# Mutations in a nanobody designed against oligoribonuclease

The target was oligoribonuclease from Actinomycetes.

Target sequence: MSISSERIVWIDCEMTGLDVEDDALVEVGVLVTDADLNILGSGVEFVIKPGDESPAGALENMNDFVRSMHEASGLLPDIEHGVSMDYAQEQVLRYIKKYVPV

Starting nanobody (VHH), numbered sequentially rather than by an antibody scheme: QVQLVESGGGLVQAGGTLKLSCAASGSTRRIVLMAWYRQAPGKQRELVASILNGGATNYADSVKGRFTISKDNAENTLYLRMNSLKPEDTAVYYCKATKLYGIDSYDYWGQGTQVTVSS

Predicted complex (target, then binder):
């Protein structure tokens, strides 16, 4: 009877801290679902290695609380092998545009 | 690799309650969705309930108001509390986890736990 076209974009980010001037994005995850939480496509998730676009020392200057949190989650050792910010951004936008109508 | 182990199944009388558990181990970061499915003899496997990492939930119509899905993030354990059980709920219950890998995703399944509801 009714047709649902509802699309929900779920975004999660991890950072070296909460300061936009001093901290960097180190992980992004994105899902698009319908209202029943069926995942459309495969989703995307990237660990990001901060580059020249990021504040100097963002990784080294993490406070102990944030560092411990990322160690416990397993994120911290993956950062050295992360993708570039530009690559992650490109892939996130491509995924969203594919599954979310204008 | 993610390993899922279900427990908590058994025999219970109609109207009874059971709590299923699914312990996730291995590389559990990037699990974005967990779910319970069930399969009765001669029937196709069907979704019972799902939960996103952020806590949003979805339920099959046949279990709404009777079953509750929840997750303990500290223990990496998924739960299904089943109240007001009916003989129609008799099935093998399976845990599923969906994990992301860049632009790909994979589903992991447990081996299942039997729930039998007697009238």
């Amino acid at each position: 009877m009714s047709i649902s076209s509802e699309r929900i974009v779920w975004i999660d980010c991890e950072m070296t801290g909460l300061d936009v001037e001093d901290d960097a994005l180190v992980e992004v995850g994105v899902l698009v679902t319908d209202a029943d939480l069926n995942i459309l496509g495969s989703g995307v998730e990237f660990v990001i290695k901060p580059g020249d676009e990021s504040p100097a020392g963002a990784l080294e200057n993490m406070n102990d609380f944030v560092r411990s949190m990322h160690e416990a989650s397993g994120l911290l050792p993956d950062i050295e092998h992360g993708v570039s910010m530009d690559y992650a951004q490109e892939q996130v936008l491509r995924y969203i545009k594919k599954y979310v109508p204008v | 690799q993610v390993q899922l182990v279900e427990s908590g199944g058994g025999l219970v009388q109609a109207g009874g309650t059971l709590k299923l558990s699914c312990a996730a181990s291995g590389s559990t970061r990037r699990i974005v969705l967990m779910a319970w499915y069930r399969q009765a003899p001669g029937k196709q496997r069907e979704l019972v309930a799902s939960i996103l990492n952020g806590g949003a939930t979805n339920y099959a119509d046949s279990v709404k108001g009777r079953f509750t899905i929840s997750k303990d993030n500290a223990e990496n354990t998924l739960y299904l509390r089943m109240n007001s059980l009916k003989p129609e709920d008799t099935a093998v219950y399976y845990c599923k986890a969906t994990k992301l890998y860049g632009i790909d995703s994979y589903d992991y399944w447990g081996q299942g736990t039997q729930v039998t509801v007697s009238s």

All structures and binding effects here are model predictions, and experiments might show something different.

## Gly54→Trp

The first candidate carried Gly54→Trp in the binder's CDR2, where glycine had made no lasting contact with the target. It was predicted to bind more tightly than the starting design and became the running best. The indole lay against target Trp10, Ile11, Asp12 and Leu31 and hydrogen-bonded to the Ile11 backbone, while binder Arg29 lost contact with target Gly74. The large ring probably helped by covering strand surface that glycine had left open.

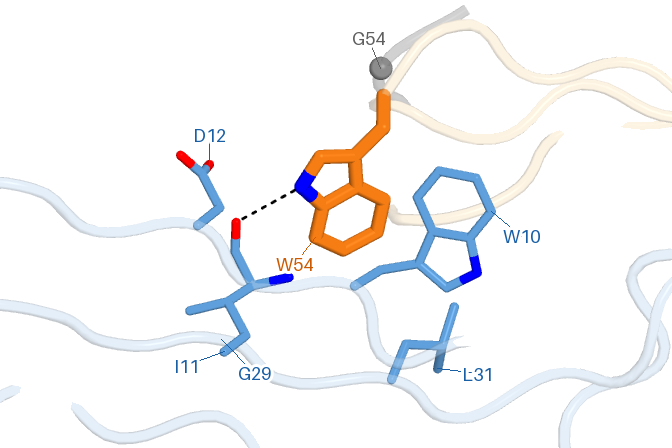
Gly54→Trp, with the old residue in gray, the new side chain in orange, and target Trp10, Ile11, Asp12 and Leu31 in blue. The close-ups each come from a single predicted structure, whose polar contacts are dashed; the text goes by what most predictions agree on, which may be fewer bonds.

## Trp54→Phe

Trp54→Phe put a smaller ring in place of the indole that bonded to target Ile11. The mutation was computed to be strongly unfavorable. Phenylalanine touched the same target residues but could not donate the hydrogen bond, and binder Leu100 lost contact with target Leu31. Both losses may have contributed, although they hardly explain a penalty larger than that of having glycine here. Trp54 was retained.

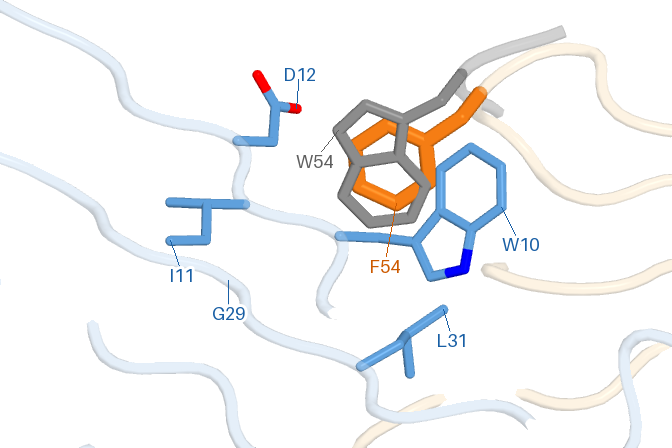
Trp54→Phe beside target Trp10, Ile11, Asp12 and Leu31.

## Trp54→Gly + Gly55→Ile + Asp104→Ser

This candidate combined Trp54→Gly + Gly55→Ile + Asp104→Ser. Trp54 had rested on the target strand around Ile11, Gly55 had no stable partner, and Asp104 only grazed target Ser42. The result was a poorer predicted binder and was set aside. Neither Gly54 nor Ile55 engaged the target steadily, Ser104 brushed target Ser42 and Gly43, and binder Leu52 reached target Leu31. Given the first candidate, removal of the indole was the likeliest cause.

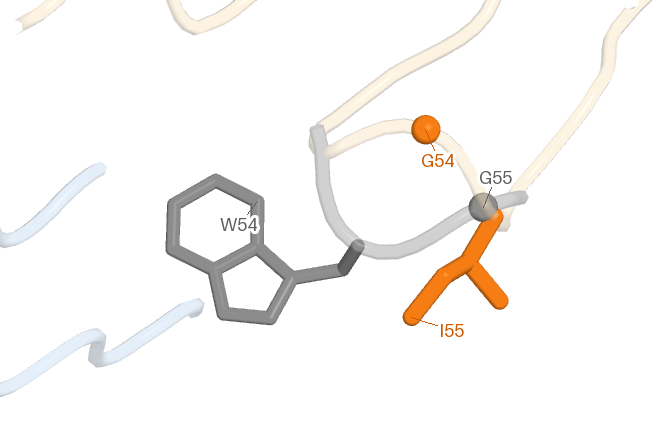
Trp54→Gly and Gly55→Ile, with the old binder overlaid on the new pose and no target residue near enough to draw.

## Leu33→Phe

Leu33→Phe enlarged a CDR1 side chain that leaned on target Ile39. Predicted binding was essentially unchanged, and the running best kept leucine. Phenylalanine met Ile39 and nothing further, suggesting that either hydrophobic side chain could cover this small patch.

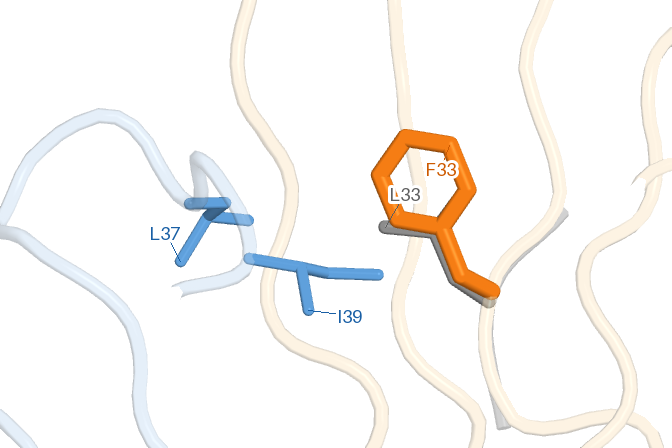
Leu33→Phe near target Leu37 and Ile39.

## Arg29→Gly

Arg29→Gly removed a CDR1 side chain that formed salt bridges with target Glu27, Glu45 and Asp78. The arginine had also touched target Ser73 and Leu75 and hydrogen-bonded to the Ser73 backbone. The candidate was predicted to bind more weakly and was dropped. Glycine maintained none of these contacts, which presumably left the acidic cluster short of a counter-charge.

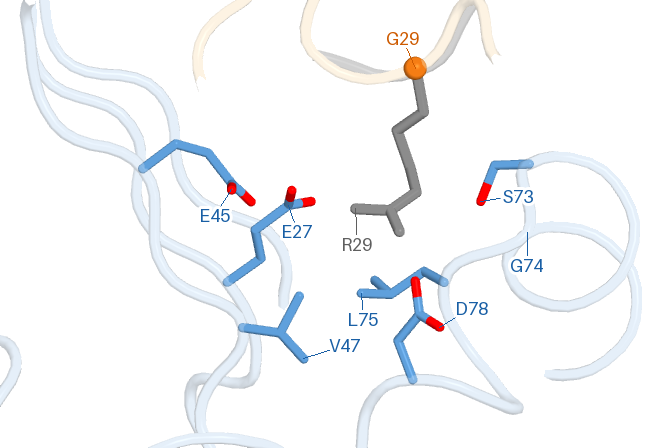
Arg29→Gly with target Glu27, Glu45, Ser73, Leu75 and Asp78.

## Arg30→Lys

Arg30→Lys altered the neighboring arginine, which also paired with target Glu27, Glu45 and Asp78. The mutation was computed to be about neutral and was not adopted. Lysine formed salt bridges with target Asp12 and Glu27 and lay against Glu27 and Glu45. The acidic surface seemed broad enough to offer a different cation alternative partners.

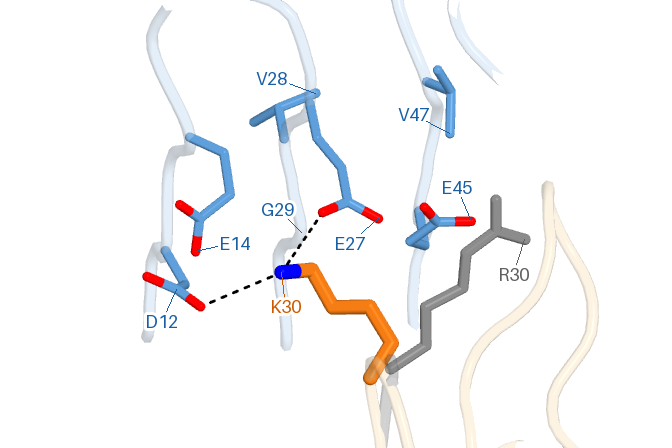
Arg30→Lys among target Asp12, Glu14, Glu27 and Glu45.

## Trp54→Asp

Trp54→Asp substituted a short acid for the ring spanning target Trp10, Ile11, Asp12 and Leu31. This was a much poorer predicted binder, and the running best stood. Aspartate reached only Trp10 and made no bond to Ile11. Besides covering less surface, its carboxylate may have been repelled by target Asp12.

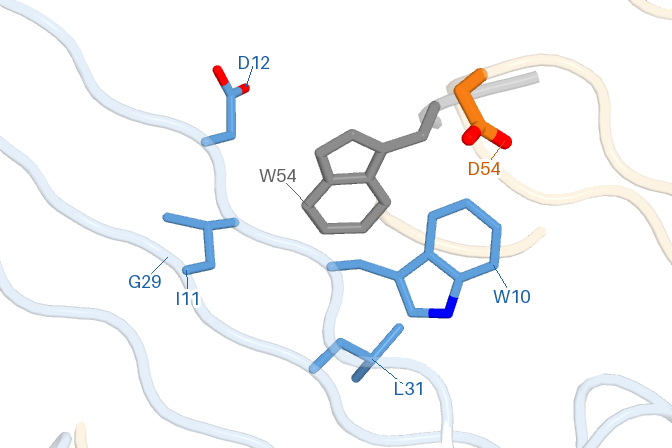
Trp54→Asp beside target Trp10, Ile11, Asp12 and Leu31.

## Leu33→Gly + Thr57→Ala + Tyr101→Phe

Leu33→Gly + Thr57→Ala + Tyr101→Phe changed one residue in each CDR. Leu33 had covered target Ile39, whereas Thr57 and Tyr101 only skimmed target Leu37 and Glu45, respectively. The combination was computed to be unfavorable and was discarded. Ala57 and Phe101 kept those marginal contacts, but Gly33 no longer held Ile39, and binder Leu52 lost target Leu37. Reduced hydrophobic packing was a plausible cause, though no single mutation was isolated.

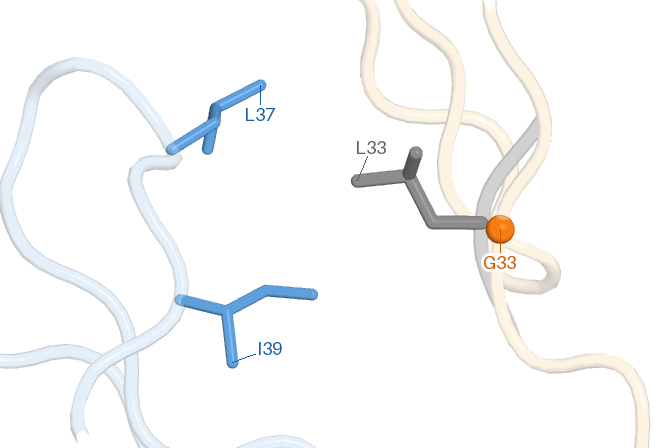
Leu33→Gly near target Leu37 and Ile39.

## Gly102→Asp

Gly102→Asp added a side chain to a CDR3 residue whose backbone hydrogen-bonded to that of target Glu45. Predicted binding stayed about level, so glycine remained. Aspartate preserved the bond and touched target Phe46, while binder Arg29 lost its bond to target Ser73. The position probably tolerated the change because its main interaction ran through the backbone.

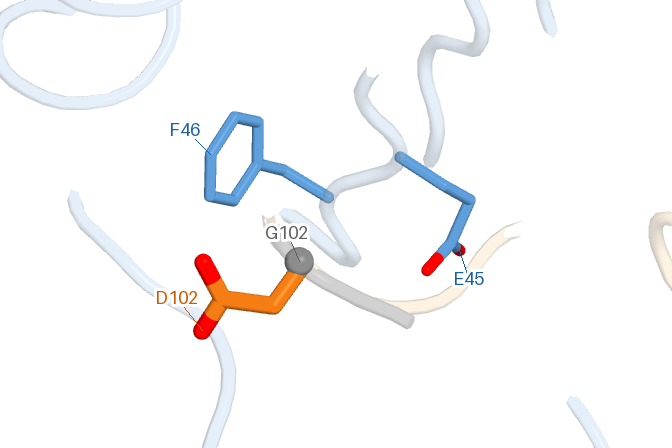
Gly102→Asp alongside target Glu45 and Phe46.

## Arg29→His

Arg29→His placed an imidazole where arginine had bridged target Glu27, Glu45 and Asp78. The candidate was predicted to bind far more weakly and was not kept. Histidine touched target Glu27, Ser73, Gly74 and Leu75 and bonded to the Ser73 backbone, and binder Leu100 gained target Val44, but the salt bridges from position 29 were gone. As with glycine, loss of positive charge was the likely problem. The contacts did not explain why histidine fared worse than glycine.

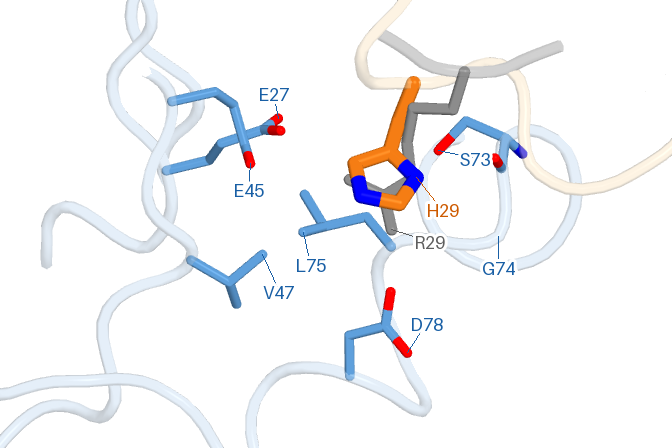
Arg29→His with target Glu27, Glu45, Ser73, Gly74, Leu75 and Asp78.

## Trp54→Phe + Asn58→Ala + Ile103→Leu

This candidate carried Trp54→Phe + Asn58→Ala + Ile103→Leu. Trp54 and Asn58 had bonded to the backbones of target Ile11 and Asp36, respectively, while Ile103 sat loosely near target residues including Phe46 and Gln91. It was a poorer predicted binder and was set aside. Both hydrogen bonds disappeared and Phe54 missed target Leu31, although Leu103 settled against Phe46 and Gln91. The penalty was smaller than for Trp54→Phe alone, so the other mutations may have compensated in part.

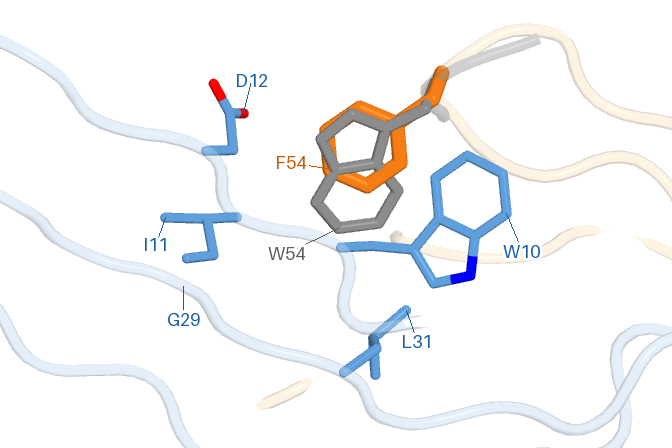
Trp54→Phe in this combination, with target Trp10, Ile11, Asp12 and Leu31.

## Trp54→Asn + Asn58→Tyr + Ser105→Ala

Trp54→Asn + Asn58→Tyr + Ser105→Ala replaced residues that had contacted, in turn, the target's Ile11 strand, its Asp36–Leu37 loop and its Ser42. The set was computed to be strongly unfavorable and was dropped. Tyr58 and Ala105 kept their neighbors, but Asn54 reached only target Trp10. Hydrogen bonds to target Ile11, Asp36 and Ser73 were lost, while the backbone of binder Ile103 gained one to Ser42. The resemblance to Trp54→Asp pointed to the missing indole, without excluding the other mutations.

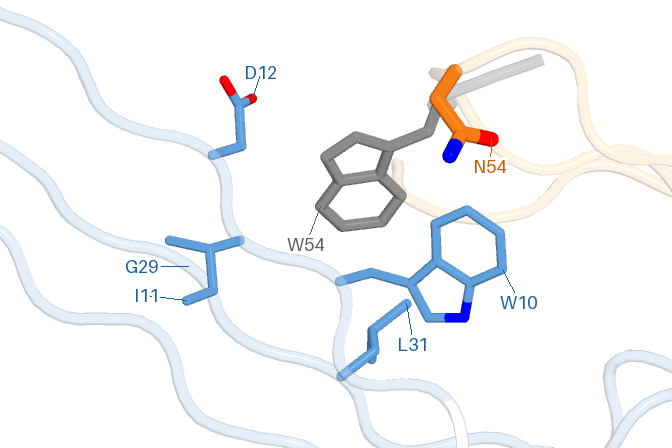
Trp54→Asn beside target Trp10, Ile11, Asp12 and Leu31.

## Leu100→Phe

Leu100→Phe changed a CDR3 side chain seated against target Leu31, Gly43 and Glu45. The candidate was predicted to bind much more weakly, leaving the running best in place. The ring contacted target Leu31, Ser42 and Gly43 but not Glu45. Binder Val32 lost target Leu31, although the binder's Ile103 backbone bonded to Ser42. The ring was probably too bulky for this site and disturbed the adjacent packing.

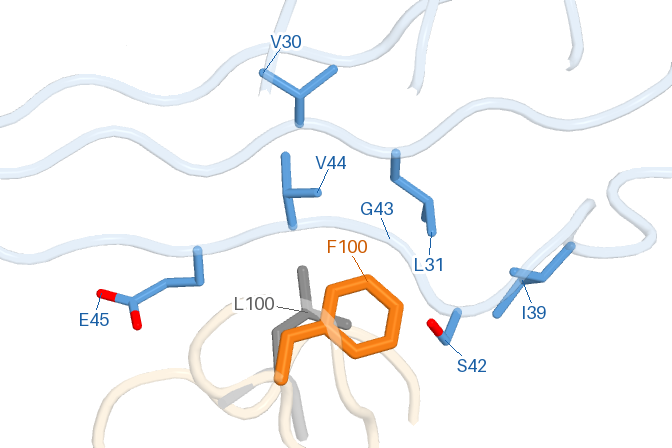
Leu100→Phe with target Leu31, Ser42, Gly43 and Glu45.

## Leu100→Val

Leu100→Val shortened the same side chain, which had touched target Leu31, Gly43 and Glu45. The mutation was computed to be favorable and joined Trp54 in the running best. Valine gave up Leu31 and lay along target Gly43, Val44 and Glu45. Binder Ile103 gained a backbone hydrogen bond to target Ser42 and firmer contact with Phe46, while binder Arg30 lost its salt bridge to target Glu27. A compact, β-branched residue may have let CDR3 fit this strand more closely.

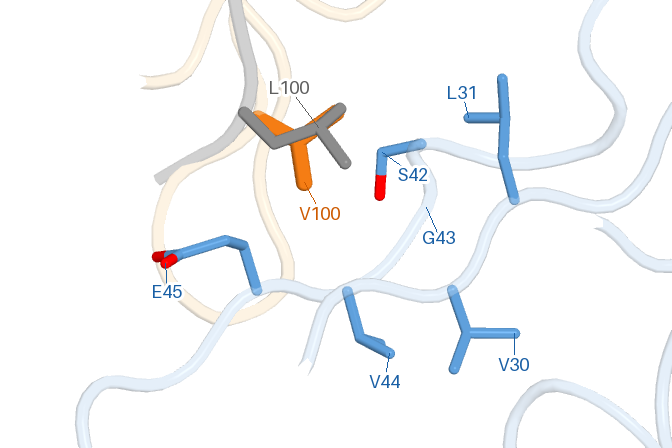
Leu100→Val with target Leu31, Gly43, Val44 and Glu45.

## Ser50→Lys + Asn53→Lys + Ile103→Thr

The next candidate added Ser50→Lys + Asn53→Lys + Ile103→Thr. In CDR2, Ser50 and Asn53 had scarcely reached target Leu37 and Asp12, respectively. Ile103 had bonded to target Ser42 and touched Phe46 and Gln91. This was a better predicted binder, and all three mutations were carried forward.

Lys50 lay against Leu37 and hydrogen-bonded to target Asn38 and the Asp36 and Leu37 backbones, while Lys53 formed a salt bridge with Asp12. Thr103 retained only Phe46, and binder Asn58 lost its bond to Asp36. The reach and charge of the lysines plausibly suited this acidic surface, but the individual contributions were not separated.

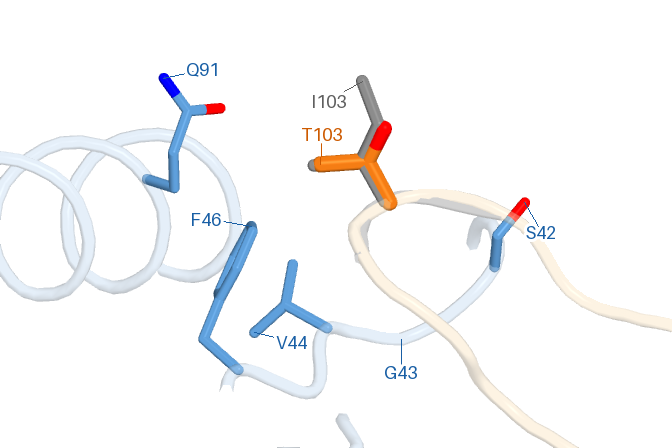
Ile103→Thr near target Ser42, Phe46 and Gln91.

## Lys50→Ser + Ala56→Pro + Asn58→Ala

Lys50→Ser + Ala56→Pro + Asn58→Ala all fell near the target's Asp36–Asn38 loop. Lys50 had hydrogen-bonded to it, Ala56 had touched target Trp10 and Leu37, and Asn58 had touched Asp36 and Leu37. The candidate was predicted to bind more weakly and was discarded. Ser50 only brushed Leu37, Pro56 kept alanine's partners, and Ala58 lost Asp36. Loss of the polar contacts with the loop was the likeliest reason, though proline may also have constrained CDR2.

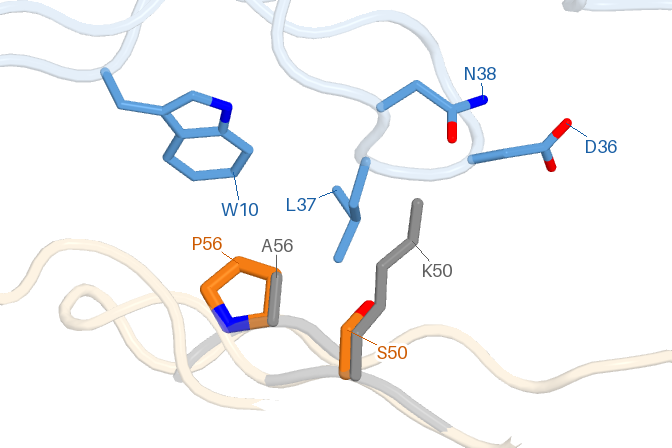
Ala56→Pro and Lys50→Ser with target Trp10, Asp36, Leu37 and Asn38.

## Lys50→Leu + Asn58→Arg + Tyr101→Arg

Lys50→Leu + Asn58→Arg + Tyr101→Arg changed two residues contacting the same target loop, along with one that grazed target Glu45. Predicted binding was about the same, and the running best was unchanged. Leu50 kept only the contact with target Leu37, but Arg58 hydrogen-bonded to target Asn38 and the Asp36 backbone. Arg101 stayed marginal, and the binder's Thr103 backbone bonded to target Ser42. Arg58 may therefore have taken over the polar role of Lys50.

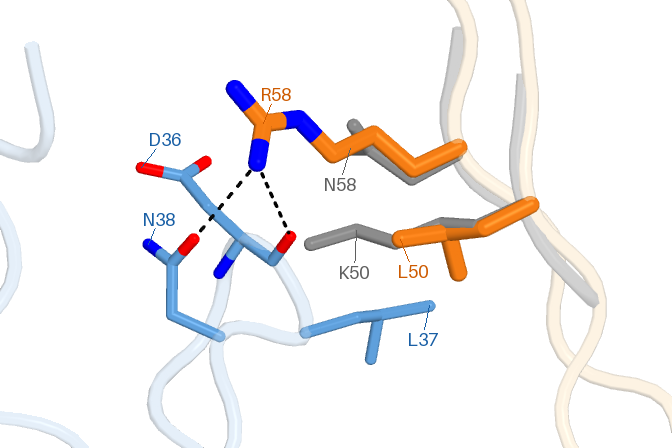
Asn58→Arg and Lys50→Leu with target Asp36, Leu37 and Asn38.

## Resulting design

Overall best sequence: QVQLVESGGGLVQAGGTLKLSCAASGSTRRIVLMAWYRQAPGKQRELVAKILKWGATNYADSVKGRFTISKDNAENTLYLRMNSLKPEDTAVYYCKATKVYGTDSYDYWGQGTQVTVSS

This design carried Ser50→Lys + Asn53→Lys + Gly54→Trp + Leu100→Val + Ile103→Thr. It was predicted to bind far more tightly than the starting nanobody, and its interface was modelled with confidence.

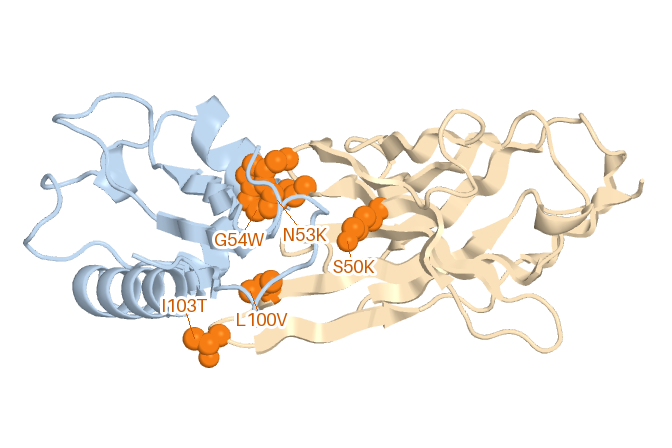
The whole final complex, with the target in pale blue, the binder in pale orange, and side chains that differ from the start as orange spheres.

## What the predictions favored

The predictions favored positive charge opposite the target's acidic residues. Binder position 29 did best with arginine facing target Glu27, Glu45 and Asp78, while position 30 accepted arginine or lysine. Lys53 near target Asp12 and a long hydrogen-bond donor at the target's Asp36–Asn38 loop (Lys50, or perhaps Arg58) fitted this pattern, although they were tested only in combinations.

Preferences in nonpolar packing varied by site. Binder position 54 favored tryptophan, which both covered the target's Trp10–Asp12 strand and bonded to its backbone. Position 100 favored compact valine along target Gly43–Glu45, and position 33 accepted leucine or phenylalanine on target Ile39. Position 102 kept its backbone bond to target Glu45 with either glycine or aspartate.

The predictions argued against replacing Trp54, removing the charge at position 29, or putting a bulky ring at position 100. With less certainty, they also disfavored stripping the side chain from position 33 or leaving the target's Asp36–Asn38 loop without a hydrogen-bond partner.